Interviewer: The target is the antitoxin Xre/MbcA/ParS-like toxin-binding domain-containing protein from Pseudomonadota.

Target sequence: MEPHRAKLRSVQKLAEVVFGNSHAAQAWLSTPNTALGGCKPIDLCVTAQGAQHVRRVLRAIEFGGVV

Starting minibinder: MSEEAREIADILKLAEQGMIPEFKEKFMELVRRHGVESVVEAIKEVVRKSPDPKEELRGIVRYIRYIRLQKPGDREIREVLRSLEELLRELERQ

Predicted complex (target, then binder):
């Protein structure tokens, strides 16, 4: 399994848990995000570092706090 | 259900349908029109009438946290979120 595909799949699963449905998760992943410097979350998942940043934003949505 | 609570419920349907940017715009507009306290009270009404109030509130708070992270300078969104997060903490203690 390609490492970046595993990171993306993990982020996709987390987004589905956080938003409670796959449509909202996919929309969020494809929307430019201020907390990510204006990048789409899905575009950052091509690197391990980008995927980790996306995960931190999702945890902030899930539990509150800052990124 | 009050008119404001019905508006909240309708706007929440946008998020549930995956229309996240549209949900954000409509919610921010609703807060601007009615003010923080009216919106918080309307959300409480939606939550009270839900079959699972705690889970309903969790979902709403996550959607508003998304807005807060998209618009970090919006004071009214921060105030709505603060009030709802306090309510959520109270419900989770029970």
């Amino acid at each position: 399994m390609e490492p970046h595909r595993a990171k993306l799949r993990s982020v996709q699963k987390l987004a589905e848990v956080v938003f409670g449905n796959s449509h909202a998760a996919q929309a969020w992943l494809s929307t430019p995000n201020t907390a990510l410097g204006g990048c789409k979350p899905i575009d950052l998942c091509v690197t391990a570092q980008g995927a980790q940043h996306v995960r931190r934003v999702l945890r902030a949505i899930e539990f509150g706090g800052v990124v | 259900m009050s008119e404001e609570a019905r508006e909240i419920a309708d706007i929440l349907k946008l998020a549930e349908q995956g229309m996240i940017p549209e949900f954000k715009e409509k919610f921010m507009e609703l807060v601007r029109r009615h003010g923080v306290e009216s919106v918080v009270e309307a959300i409480k009404e939606v939550v009270r009438k839900s079959p699972d109030p705690k889970e309903e509130l969790r979902g709403i708070v996550r959607y508003i946290r998304y807005i807060r992270l998209q618009k970090p300078g919006d004071r009214e969104i921060r105030e709505v979120l603060r009030s709802l997060e306090e309510l959520l903490r109270e419900l989770e203690r029970q």

All structures and binding outcomes here are computed rather than measured.

The first step mutates the binder with Q17->Y/R62->Y/L69->M. Q17 in helix 1 grazes target H23. In helix 4, R62 hydrogen-bonds to the target's V18 backbone and lies against V18, I61 and E62, while L69 meets target I61. Is this a better binder?

Designer: No, it is predicted to be far poorer, with no reliable bound arrangement. Tyrosine may lack arginine's flexible reach, but no mutation is isolated. The starting design remains the template, meaning the best design so far.

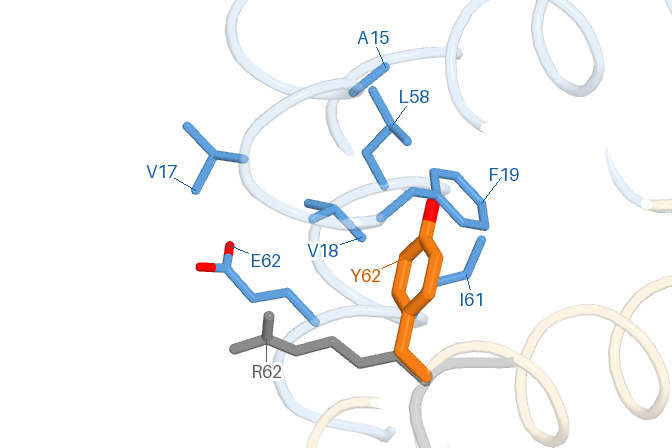
R62->Y laid onto the earlier pose near target V18, I61 and E62, with the old side chain gray, the new one orange and target residues blue. These views use one predicted model apiece and draw its polar contacts as dashes; a bond that most other predictions lack is treated as absent in the text.

Interviewer: Next is I20->M/R65->V/P72->N. I20 in helix 2 rests on target A24 and A27. R65 in helix 4 hydrogen-bonds to the target's I61 and E62 backbone and contacts I61, F63 and G64. Loop residue P72 has no steady partner. What happens to engagement?

Designer: Probably much weaker engagement, as the prediction cannot place the binder. Valine cannot supply arginine's side-chain hydrogen bonds, which may contribute.

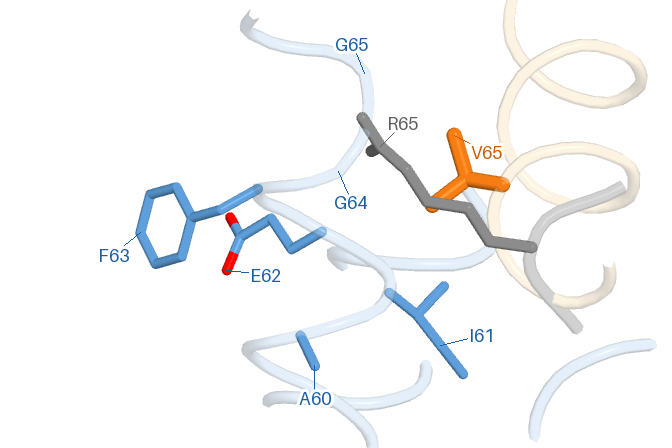
R65->V beside target I61, E62, F63 and G64.

Interviewer: In Y66->H/E85->Q, Y66 in helix 4 leans on target W28, and E85 in helix 5 skims target G64. Does the variant at least match the template?

Designer: No, it is predicted to fall far short, its position uncertain. The smaller, more polar histidine may cover the tryptophan poorly, though E85->Q could also matter.

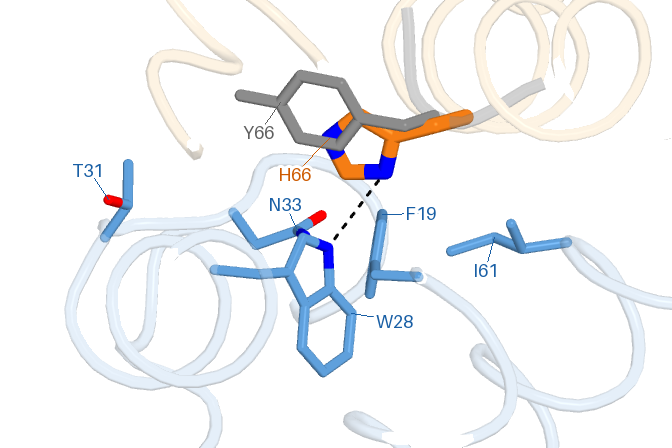
Y66->H near target F19 and W28.

Interviewer: G18->Y replaces a loop glycine that lightly touches target H23, A24 and A27. Does that improve binding?

Designer: No, predicted binding is far poorer, and no convincing complex forms. A bulky ring may crowd the target helix, or the loop may need glycine's flexibility.

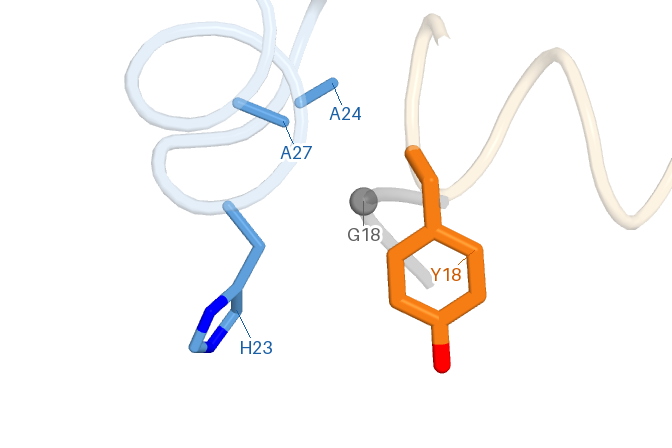
G18->Y beside target H23, A24 and A27.

Interviewer: G59->Q changes a helix 4 glycine with no steady target contact. What do you expect for engagement?

Designer: I expect much stronger engagement. Q59 hydrogen-bonds to the target's V18 and F19 backbone and rests against F19. Binder Y63 gains a hydrogen bond to that phenylalanine's backbone, and binder Y66 now packs against it. Replacing glycine plausibly steadies the helix and fills a gap. This becomes the template.

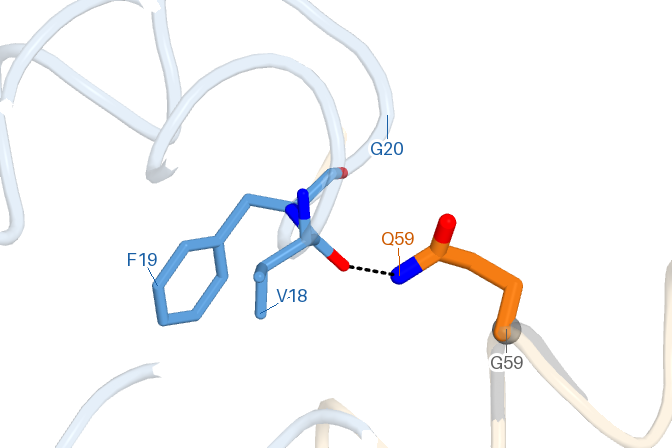
G59->Q beside target V18, F19 and G20.

Interviewer: D74->S alters a loop residue with no steady partner on the target. Does it clear the template's bar?

Designer: No, it falls far short in the prediction, with no dependable placement. The interface contacts don't explain this.

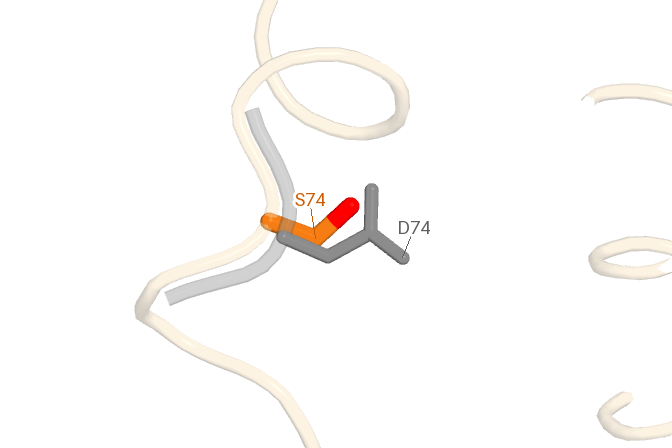
D74->S laid onto the earlier pose, with no target residue close enough to draw.

Interviewer: Consider R62->H/R65->M/Y66->R. R62 lies against target V18, I61 and E62, R65 bonds to the target's I61 and E62 backbone, and Y66 covers target F19 and W28. Is this version better?

Designer: No, it is modelled as far poorer, and its docking is unresolved. Losing both arginines and an aromatic contact could disrupt much of helix 4's binding face.

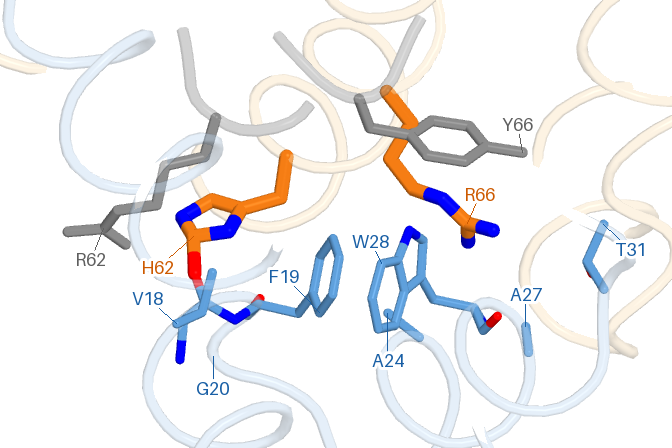
R62->H and Y66->R near target V18, F19 and W28.

Interviewer: With E16->K/R62->M, the old E16 in helix 1 hydrogen-bonds through its backbone to target N21, and R62 spans target V18, I61 and E62. How does engagement respond?

Designer: It is predicted to weaken greatly, leaving no clear binding position. Lysine could keep a backbone bond, so I suspect the charge reversal or the loss of arginine's polar tip.

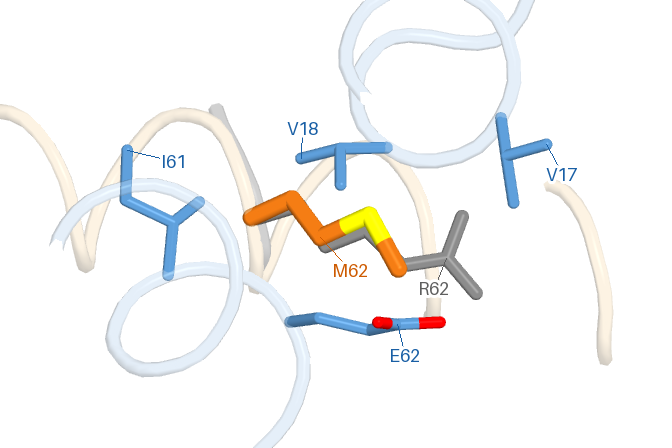
R62->M among target V17, V18, I61 and E62.

Interviewer: R62->Q alone changes that same contact with target V18, I61 and E62. Is it at least as good as the template?

Designer: No, it is computed to fall far short, without a trustworthy pose. This isolates position 62: in this template, glutamine apparently cannot replace arginine's reach or charge.

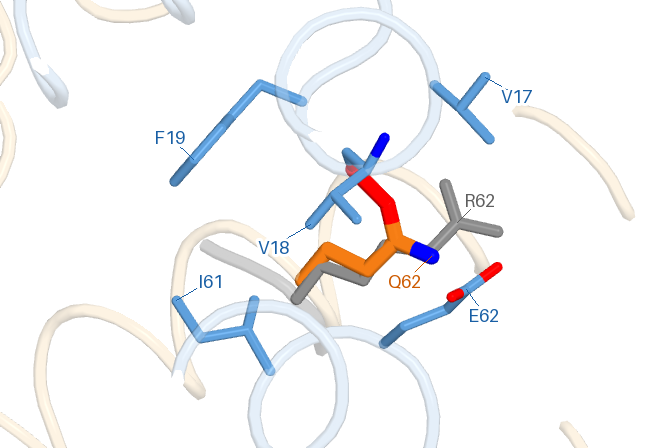
R62->Q near target V18, F19, I61 and E62.

Interviewer: Now I20->E/R62->W/Y63->R. I20 sits on target A24 and A27, R62 bridges target V18 and I61, and Y63 in helix 4 packs and hydrogen-bonds at target F19. A better binder?

Designer: No, a far poorer one by prediction, with no settled arrangement. Putting charges against nonpolar patches may be costly, as may the rigid tryptophan.

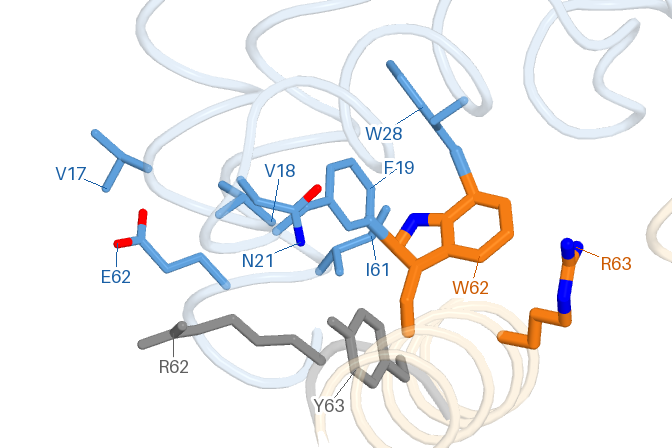
R62->W and Y63->R near target V18, F19 and I61.

Interviewer: In Q59->M/E85->Y, Q59 bonds to the target's V18 and F19 backbone, while E85 only brushes target G64. What is the consequence for engagement?

Designer: Probably much weaker engagement, and the modelled complex is too uncertain to read. Either mutation, or their combination, could be responsible.

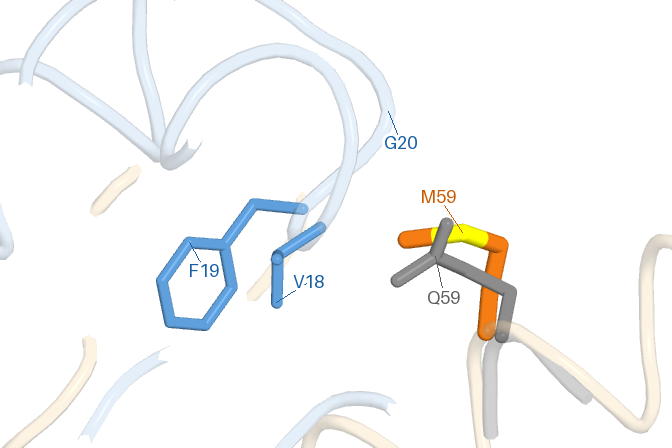
Q59->M beside target V18, F19 and G20.

Interviewer: P21->L/K24->A changes helix 2, where P21 grazes target T31 and K24 has no steady contact. Does it clear the bar?

Designer: Yes, it is predicted to surpass the template. L21 settles against target T31, binder I20 now also reaches target W28, and the new alanine makes no steady contact. Broader nonpolar coverage or a more stable helix may explain it. Both mutations carry forward.

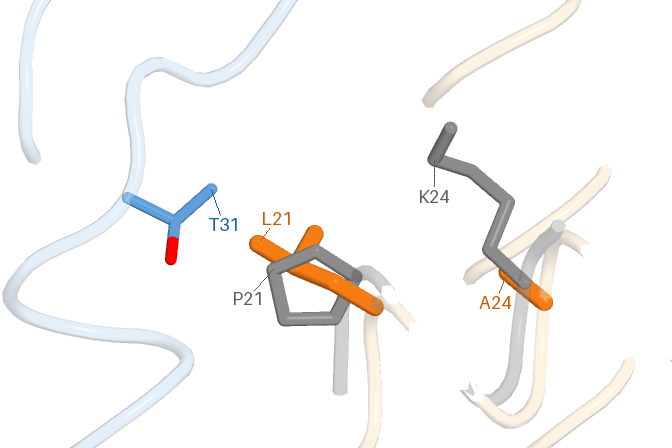
P21->L and K24->A with target T31.

Interviewer: Take I20->T/R62->K/R65->Y. I20 contacts target A24, A27 and W28, while the arginines bond to the target backbone at V18, I61 and E62. Does it bind better?

Designer: No, predicted binding is far poorer, with no credible placement. Lysine keeps the charge but lacks arginine's spread of hydrogen-bond donors, tyrosine loses both, and threonine offers less nonpolar surface. Any of these might matter.

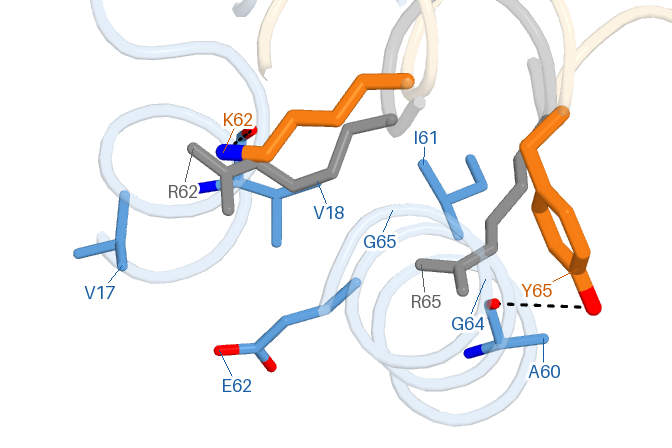
R65->Y and R62->K near target V18, I61, E62 and G64.

Interviewer: Next comes I20->L/K26->R/R68->A. I20 lies on target A24, A27 and W28, K26 in helix 2 has no steady partner, and R68 in helix 4 bonds to the target's G65 backbone. Your forecast for engagement?

Designer: Stronger engagement is predicted. L20 keeps the same partners, R26 and A68 make no steady contact, and binder R62 gains a hydrogen bond to the target's V17 backbone. Leucine may fit the patch better, though the credit cannot be divided. All three join the template.

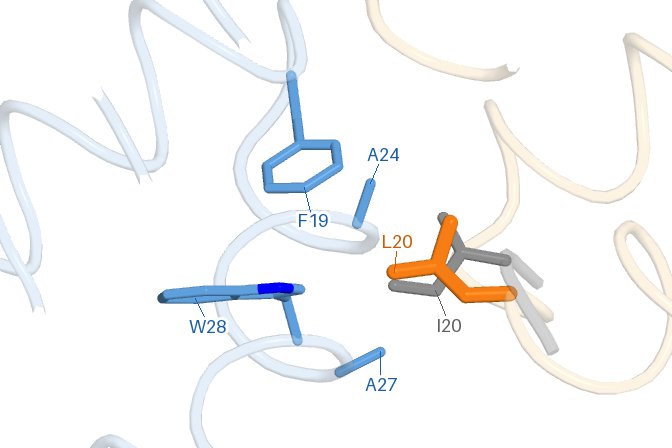
I20->L near target F19, A24, A27 and W28.

Interviewer: For R65->M/L69->D/P72->A, R65 bonds to the target's I61 and E62 backbone, L69 contacts target I61 and V67, and P72 now rests on target T34. Does it hold the template's level?

Designer: No, it is expected to fall far short, and its bound position is unclear. Methionine cannot donate arginine's bonds, and aspartate puts a charge beside nonpolar side chains, both plausible costs.

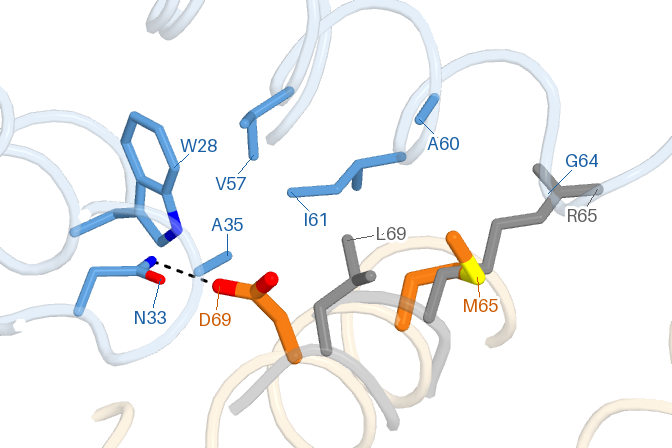
R65->M and L69->D near target N33, I61 and G64.

Interviewer: In Q17->Y/G18->F/Q59->W, Q17 skims target H23, G18 skims target H23, A24 and A27, and Q59 bonds to the target's V18 and F19 backbone. Is it better?

Designer: No, it is predicted to be far poorer. Y17 has no steady contact, F18 just brushes target H23 and A27, and W59 only grazes target F19. Binder L20 also loses target A27. The large rings may hold the surfaces apart.

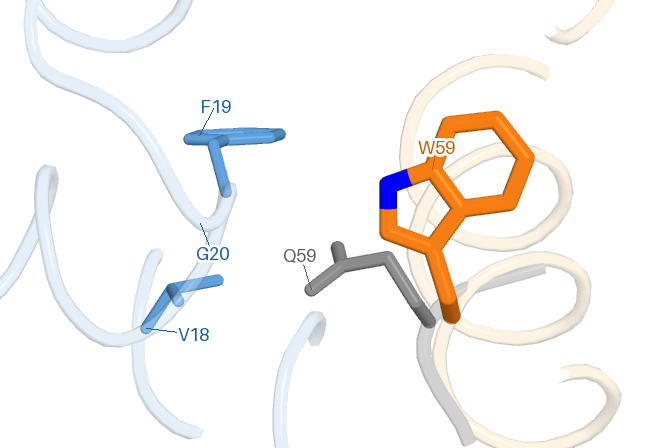
Q59->W beside target V18, F19 and G20.

Interviewer: Then E16->R/R62->N/L69->T. E16's backbone bonds to target N21, R62 bonds to the target's V17 and V18 backbone, and L69 meets target I61 and V67. What becomes of engagement?

Designer: Probably no change, by prediction. R16 makes only glancing contacts, but N62 keeps a bond to target V18 and contact with I61. T69 still touches target I61, hydrogen-bonds to N33 and pairs backbones with A35. Binder Q70 gains contacts with target N33 and T34, while binder Q59 loses its bonds and L20 loses target A24. The gains may offset the losses. The template stays.

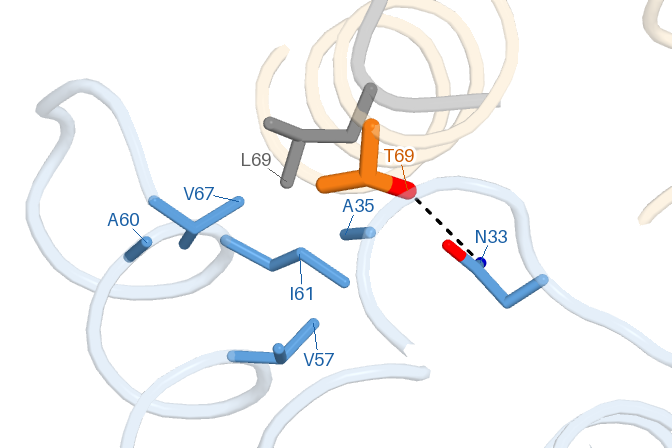
L69->T among target N33, A35, I61 and V67.

Interviewer: Q59->M alone replaces the glutamine bonded to the target's V18 and F19 backbone. Does it clear the bar?

Designer: Yes, it is predicted to match the template, which keeps Q59. M59 lies against target F19, so nonpolar contact can apparently replace those bonds. That casts suspicion on E85->Y in the earlier pair, although the template has since changed.

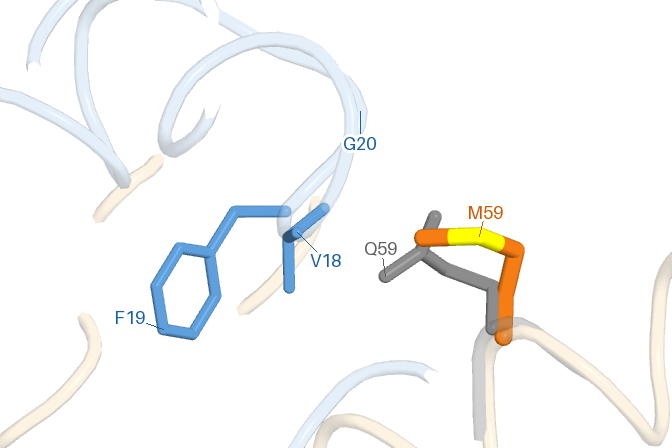
Q59->M with target V18, F19 and G20.

Interviewer: A15->L enlarges a helix 1 residue that lightly touches target N21 and A24. Is that a better binder?

Designer: No, they are predicted to be on par. L15 only skims target N21, H23 and A24, while binder L20 loses target A24. The extra bulk seems to add little, and it is not kept.

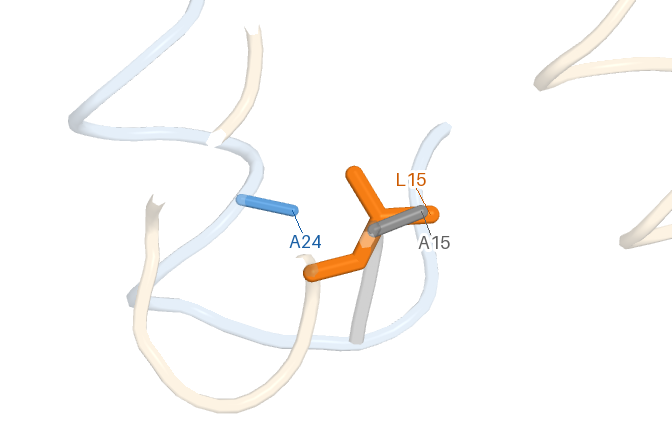
A15->L near target A24.

Interviewer: Which design is best overall?

Designer: The one carrying I20->L/P21->L/K24->A/K26->R/G59->Q/R68->A, predicted to bind far better than the start, with a confidently modelled interface.

Its sequence: MSEEAREIADILKLAEQGMLLEFAERFMELVRRHGVESVVEAIKEVVRKSPDPKEELRQIVRYIRYIALQKPGDREIREVLRSLEELLRELERQ

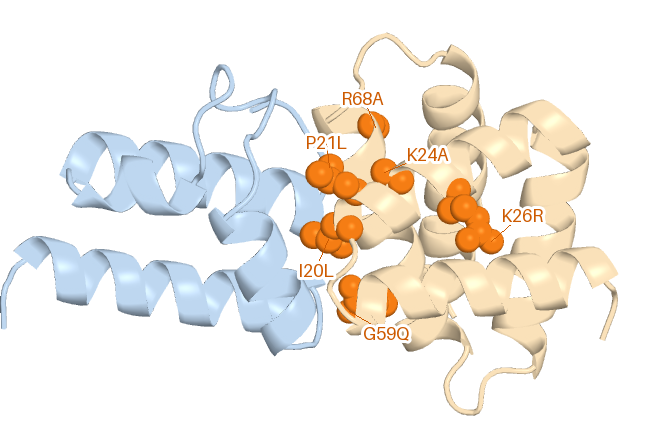
The whole final complex, with the target pale blue, the binder pale orange and side chains that differ from the start as orange spheres.

Interviewer: What does this target want from a binder?

Designer: The predictions favor a helix 4 that hydrogen-bonds to exposed target backbone while covering nearby nonpolar side chains. That means arginine at binder 62 for target V17 and V18, arginine at 65 for target I61 and E62, and glutamine at 70 for target P32 and T34. Binder tyrosines 63 and 66 cover target F19 and W28, and L69 covers target I61 and V67. Asparagine at 62 and threonine at 69 are tolerated together, alongside E16->R. Binder position 59 suits a medium, flexible side chain, glutamine or methionine.

Elsewhere, they favor leucines at binder 20 and 21 against target A24, A27, W28 and T31, with binder E16's backbone meeting target N21 and P72 resting on target T34. They argue against bulk at binder 18, glutamine at 62 and serine at 74. Less certainly, since these come in combinations, they disfavor replacing binder R65 or Y66, tryptophan at 59, and acidic side chains at 20 or 69.